The target was the TdcF protein from Alteromonadales: MNSLIKTAFLASTLITCSAFAASSNVDFLNAGKANPNLPFSQIVKAGNTLYMSGQIGINPVTGKLATGGFEGEAKQTLENIKRTLELHNYSMSNIVKCTVMLTDINDFKAFNAIYTQYFSAPYPARSAFAVKALALDSLVEVECIGAV

The starting binder was a nanobody: EVQLVESGGGVVQPGGSLRLSCAASGFTVSDAILYWYRQAAGIERELIASILPGGVTGYVDSVKGRFTISRDNSENTMYLQMNSLRAEDTGLYYCAKMVKEKKPLKRTFGPFPFVWGQGTLVTVSS

Folding the sequences together gives this model.
């Protein structure tokens, strides 16, 4: 016996003119997640906001960091963001903010040159800074937030 | 004109299989971002599977391991192979194509324009 189950079913059957949801709108989106044991989601949609896990330059074919130095990793990182969005029926045009983490601030100019191949005006908001180290000895990590 | 036509729906027992087809015209399936959605009664359409140019696929957790999205470029057709069907898989199944902009990208909010098929009904019941 569970009155909460009855309440949940009543909430799903009663509303003809009311709001479609009785609680907060949070979806955990993992359509492209190959390893279900990783302790993070690709995208969490909370209301109209997409919170994306940070991406590094892992080549999905090889399972290793992309070759070609900083430029190779930066390009792969942005491709991974694009792919993750598209697998969930979103696109780079949904992005409104990104955080760029570099292991060497001197790569900032090179990052911008690659970044503008994936974004155009009006650009998302952005922070960019150097960090001591990134996962798997990667050279760049990018975390983005989208709006829907 | 771009069109999508679904077929292959029907009635099946729990544990059974069905293969849905989405015949495309007016575009080449290998160049498109394509999706399968389903809609149970009284519920909004939900994305269940996606396939990108180059063959990258994605699945929501409720169908991962049971459903396989694929395409046949020679027939210009996308497929959804559904195995180990459950009662909760009952619904109207749609294929959809993302519409790409030819103009410079703009920031947009909300659902992207899609081209939708008419849907094909899948009923899983004993």

The site centred on a target helix bearing R83, E86, L87 and H88, the following N89, and nearby loops. The nanobody met it with framework residues and all three binding loops, CDR1 to CDR3. Numbering is sequential along each chain. All structures and binding effects here came from computation, not experiment. Each design was built on the best one so far, called the template.

## Design 1: position 58

The substitution was G to A at position 58, where the CDR2 glycine grazed target A31 and L87. Modelled with the target, the variant seemed a far weaker binder. It had no reliable placement, suggesting little room for even a methyl group.

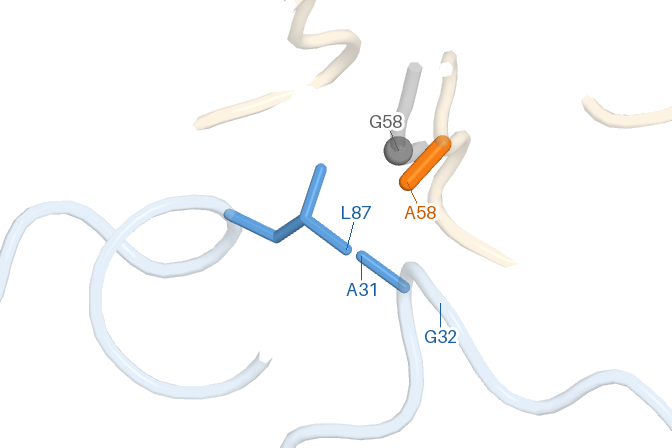
G58A near target A31, G32 and L87, with the old residue gray, the new orange and the target's blue. Only one of the repeated predictions is pictured each time, with dashes for its possible hydrogen bonds; some don't hold up in repeat predictions, and the text doesn't count them.

## Design 2: position 109

F to Y at position 109 altered a CDR3 ring resting on target V96 and A147. Owing to this substitution, the predicted complex weakened sharply. No dependable pose emerged, perhaps because the added hydroxyl was costly to bury against nonpolar side chains.

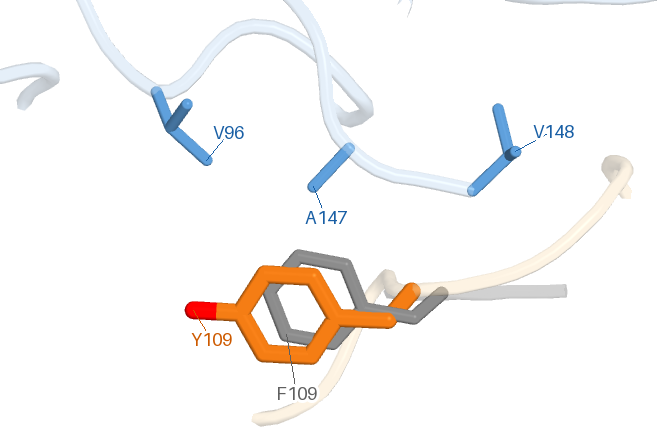
F109Y near target V96, A147 and V148.

## Design 3: positions 58 and 106

G to Y at position 58, beside target A31 and L87, came with K to T at position 106, a CDR3 residue without a steady partner. The variant's predicted grip loosened greatly, and its placement was uncertain. Crowding at 58 would fit the alanine result, though the substitutions were not separated.

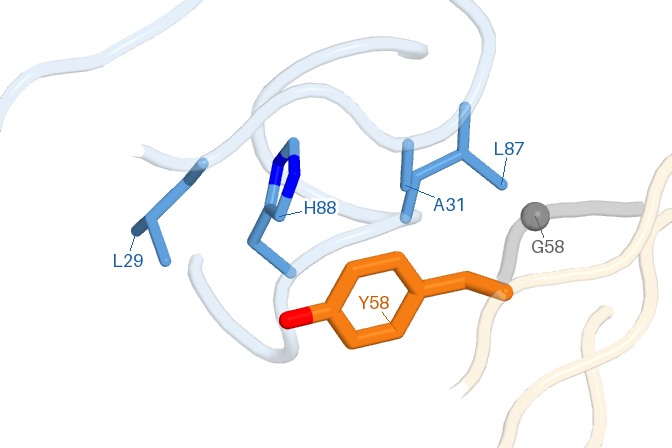
G58Y near target L29, A31, L87 and H88.

## Design 4: positions 56 and 105

This design paired V to Y at position 56 in CDR2 with L to P at position 105 in CDR3. The valine lay against target R83 and L87, while the leucine had no lasting contact. The modelled variant appeared to bind more strongly and became the template.

Binder Y56 kept target R83 and traded L87 for P60, while binder P105 found no steady partner. Aromatic rings stack well on proline, and a proline can stiffen its own loop, so either substitution may have helped.

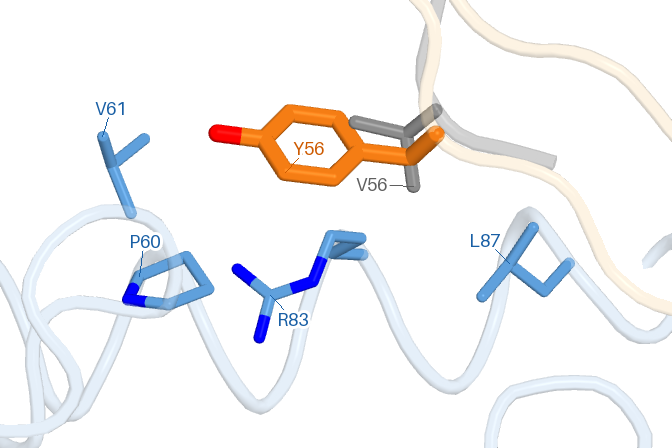
V56Y near target P60, V61, R83 and L87.

## Design 5: positions 52 and 112

L to N at position 52 replaced a CDR2 contact with target R83, E86 and L87, and F to Q at position 112 replaced a CDR3 contact with target S91. With both, the computed complex weakened severely and lacked a clear arrangement. Lost nonpolar packing on the helix was one plausible cause.

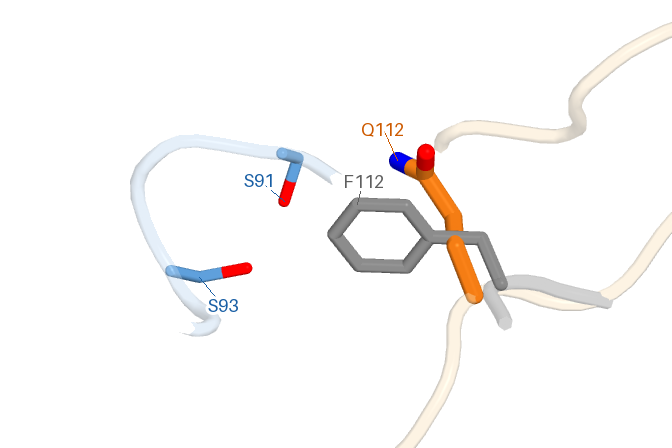
F112Q, laid onto the template's pose, near target S91 and S93.

## Design 6: positions 107 and 109

R to F at position 107 accompanied F to I at position 109, both in CDR3. The arginine hydrogen-bonded to the backbone of target S93 and I95 and leaned on S93 and P122; the phenylalanine touched target A147 and V148. The predicted grip slackened drastically, leaving no trustworthy pose. A phenyl ring cannot replace arginine's hydrogen bonds, but either substitution could have been responsible.

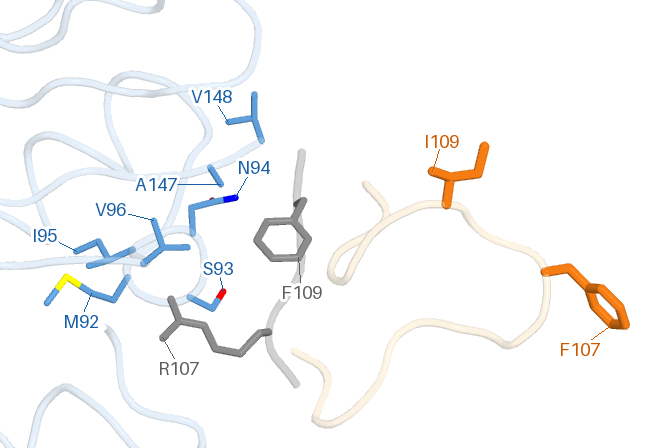
R107F and F109I, laid onto the template's pose, near target S93, I95, A147 and V148.

## Design 7: position 35

Y to V at position 35 removed a CDR1 tyrosine that hydrogen-bonded to the backbone of target E86 and lay against N89. In the model, this variant looked a much weaker binder. It found no settled position, probably because valine offered neither the reach nor the hydroxyl.

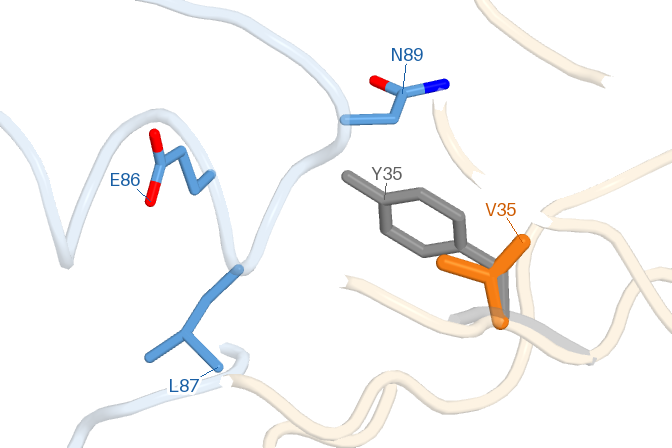
Y35V, laid onto the template's pose, near target E86, L87 and N89.

## Design 8: position 108

T to Y at position 108 changed a CDR3 residue whose backbone hydrogen-bonded to target N94. As a result, the predicted complex weakened greatly and its geometry became uncertain. The old contact did not explain this, since tyrosine has the same backbone atoms.

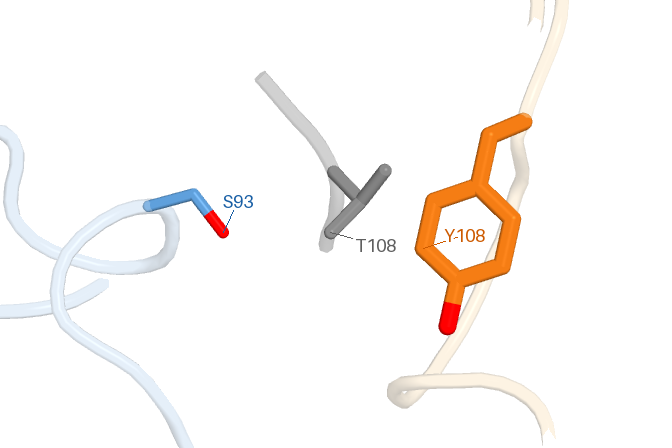
T108Y, laid onto the template's pose, near target S93.

## Design 9: positions 35 and 112

Y to W at position 35 and F to Y at position 112 enlarged two rings, the first touching target E86 and N89, the second S91. The computed grip loosened severely, with no convincing placement. Tryptophan may have been too bulky and lacked tyrosine's hydroxyl, though its effect was not isolated.

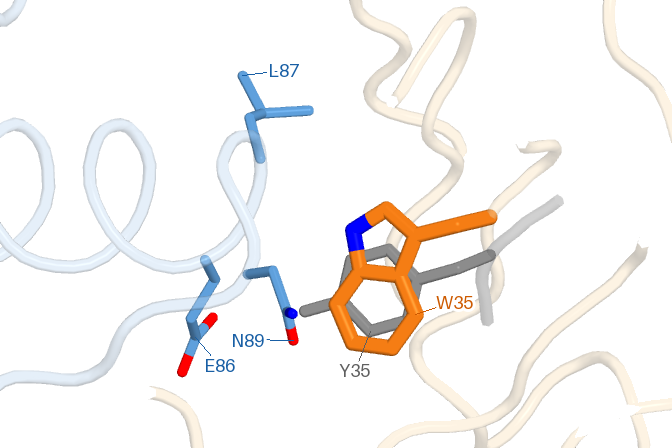
Y35W near target E86, L87 and N89.

## Design 10: positions 57 and 58

T to A at position 57 and G to R at position 58 changed CDR2 neighbours that brushed target A31, G32 and L87. The modelled variant seemed a far poorer binder and could not be placed reliably. Crowding at 58 was again plausible, although position 57 may have contributed.

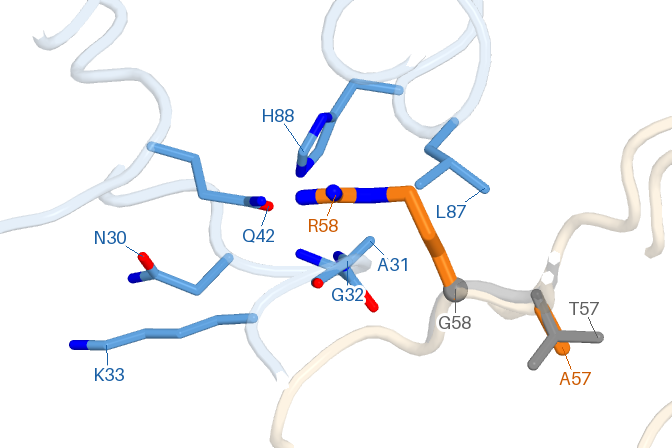
T57A and G58R, laid onto the template's pose, near target A31, G32, L87 and H88.

## Design 11: position 112

F to A at position 112 removed the CDR3 ring lying on target S91. Owing to this substitution, the predicted complex strengthened, and the design became the template. The alanine only skimmed target N89, so the gain may have come from letting the loop settle more comfortably.

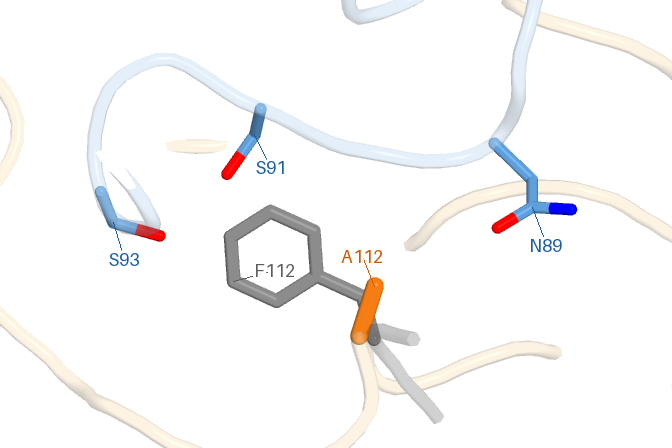
F112A near target N89, S91 and S93.

## Design 12: position 56

Y to R at position 56 replaced the ring against target P60 and R83. The variant's expected grip loosened sharply. Arginine hydrogen-bonded to the backbone of target G32 and touched L87, which apparently could not make up for the lost aromatic packing.

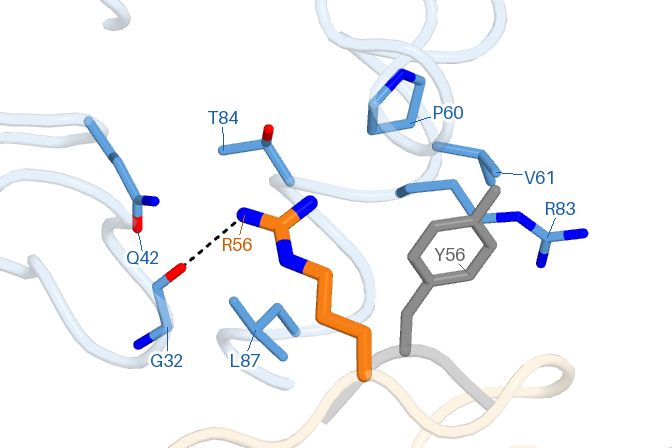
Y56R near target G32, P60, R83 and L87.

## Design 13: position 114

F to H at position 114 changed a CDR3 ring resting on target N89. Modelled in the complex, the variant seemed a stronger binder and became the template.

Histidine hardly met target N89, but binder A112 gained a backbone-to-backbone hydrogen bond with that residue. Binder M98 also reached target E86, while binder R107 stopped packing against target S93. The smaller, more polar ring may have let the neighbouring backbone approach.

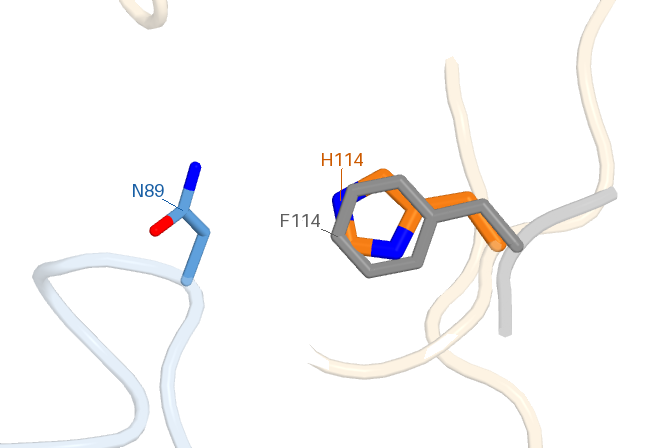
F114H near target N89.

## Design 14: position 58

G to E at position 58 put a charged side chain where glycine lightly touched target A31, G32 and L87. With it, the computed complex weakened drastically and had no well-defined pose. As with alanine, lack of space was the simplest reading.

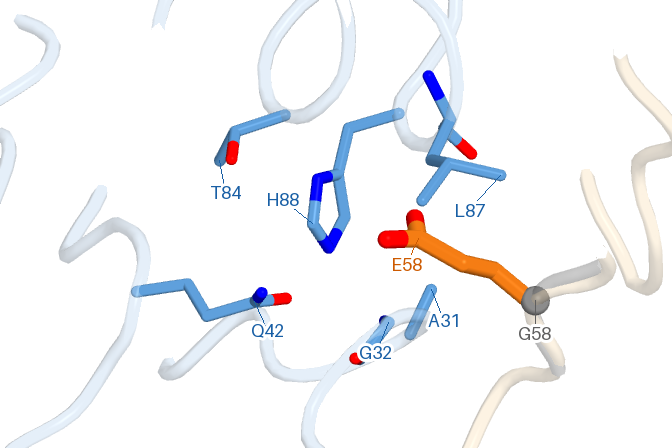
G58E, laid onto the template's pose, near target A31, G32, L87 and H88.

## Design 15: position 35

Y to F at position 35 deleted the hydroxyl from the tyrosine that bonded to the backbone of target E86 and rested on N89. The predicted grip loosened, though less than with valine.

The ring still met target N89, but the hydrogen bond was gone. Binder H114 gained a hydrogen bond to target N89, while binder L47 and M98 lost their packing on target N89 and E86, respectively. Both ring and hydroxyl therefore seemed to contribute.

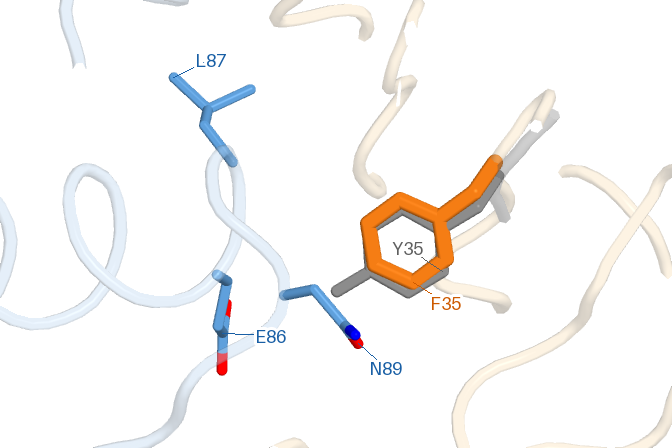
Y35F near target E86, L87 and N89.

## Design 16: position 33

I to V at position 33 shortened a CDR1 side chain lying against target E86. The modelled variant seemed about the same as a binder, and the template kept isoleucine. Valine made the same contact, suggesting that the extra carbon mattered little.

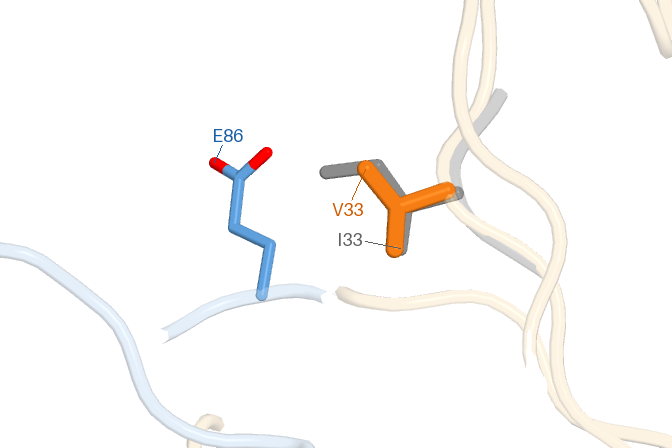
I33V near target E86.

## Design 17: position 52

L to Y at position 52 replaced the leucine nestled against target R83, E86 and L87. Owing to this substitution, the predicted complex weakened greatly. No reliable pose was found, possibly because the long, rigid ring could not fit against the helix.

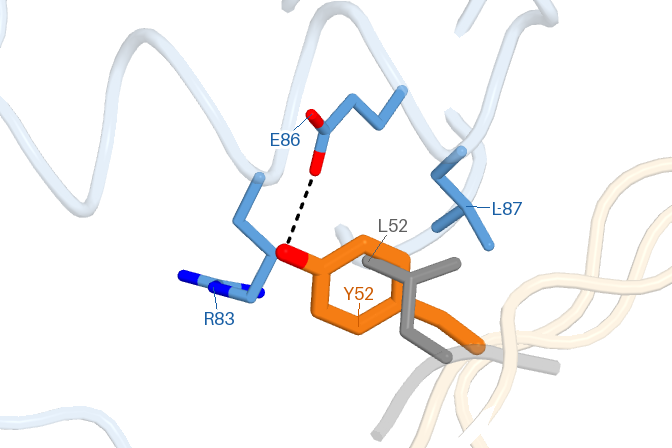
L52Y near target R83, E86 and L87.

## What the predictions favored

Design 13 was the best overall and was predicted to bind far better than the start. It carried V to Y at position 56, L to P at 105, F to A at 112 and F to H at 114.

Its sequence was: EVQLVESGGGVVQPGGSLRLSCAASGFTVSDAILYWYRQAAGIERELIASILPGGYTGYVDSVKGRFTISRDNSENTMYLQMNSLRAEDTGLYYCAKMVKEKKPPKRTFGPAPHVWGQGTLVTVSS

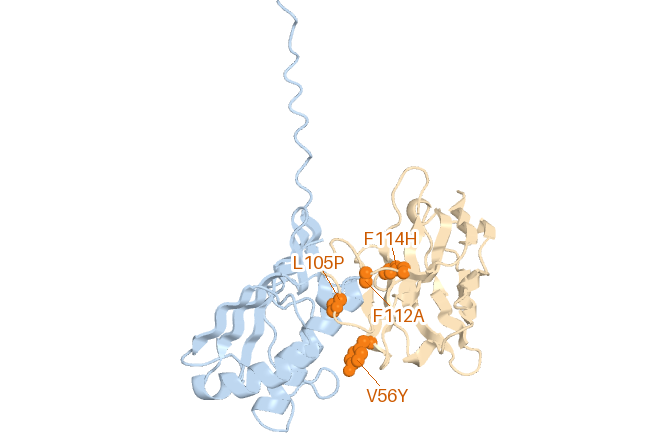
The final complex, with the target pale blue, the binder pale orange and side chains that differ from the start as orange spheres.

The predictions favored a binder that combined close packing with hydrogen bonds to the target's backbone. Binder Y35, S50, Y59, K64, R107 and A112 bonded to the backbone of target E86, L87, A31, N30, P122 and N89, respectively. Binder Y37, L47 and M98 also gathered around target N89, though these were never varied.

Along the target helix, the preferred binder residues were tyrosine at 35, with ring and hydroxyl, and a medium-sized nonpolar leucine at 52; isoleucine and valine served about equally at 33. Tyrosine at 56 suited target P60 and R83, and phenylalanine at 109 suited target A147 and V148. Near target N89, alanine at 112 and histidine at 114 were preferred to phenylalanine.

The predictions argued against adding a side chain at binder position 58, tyrosine at 52, 108 or 109, and arginine at 56. Replacing binder R107 also looked risky, although it was tested only alongside another substitution.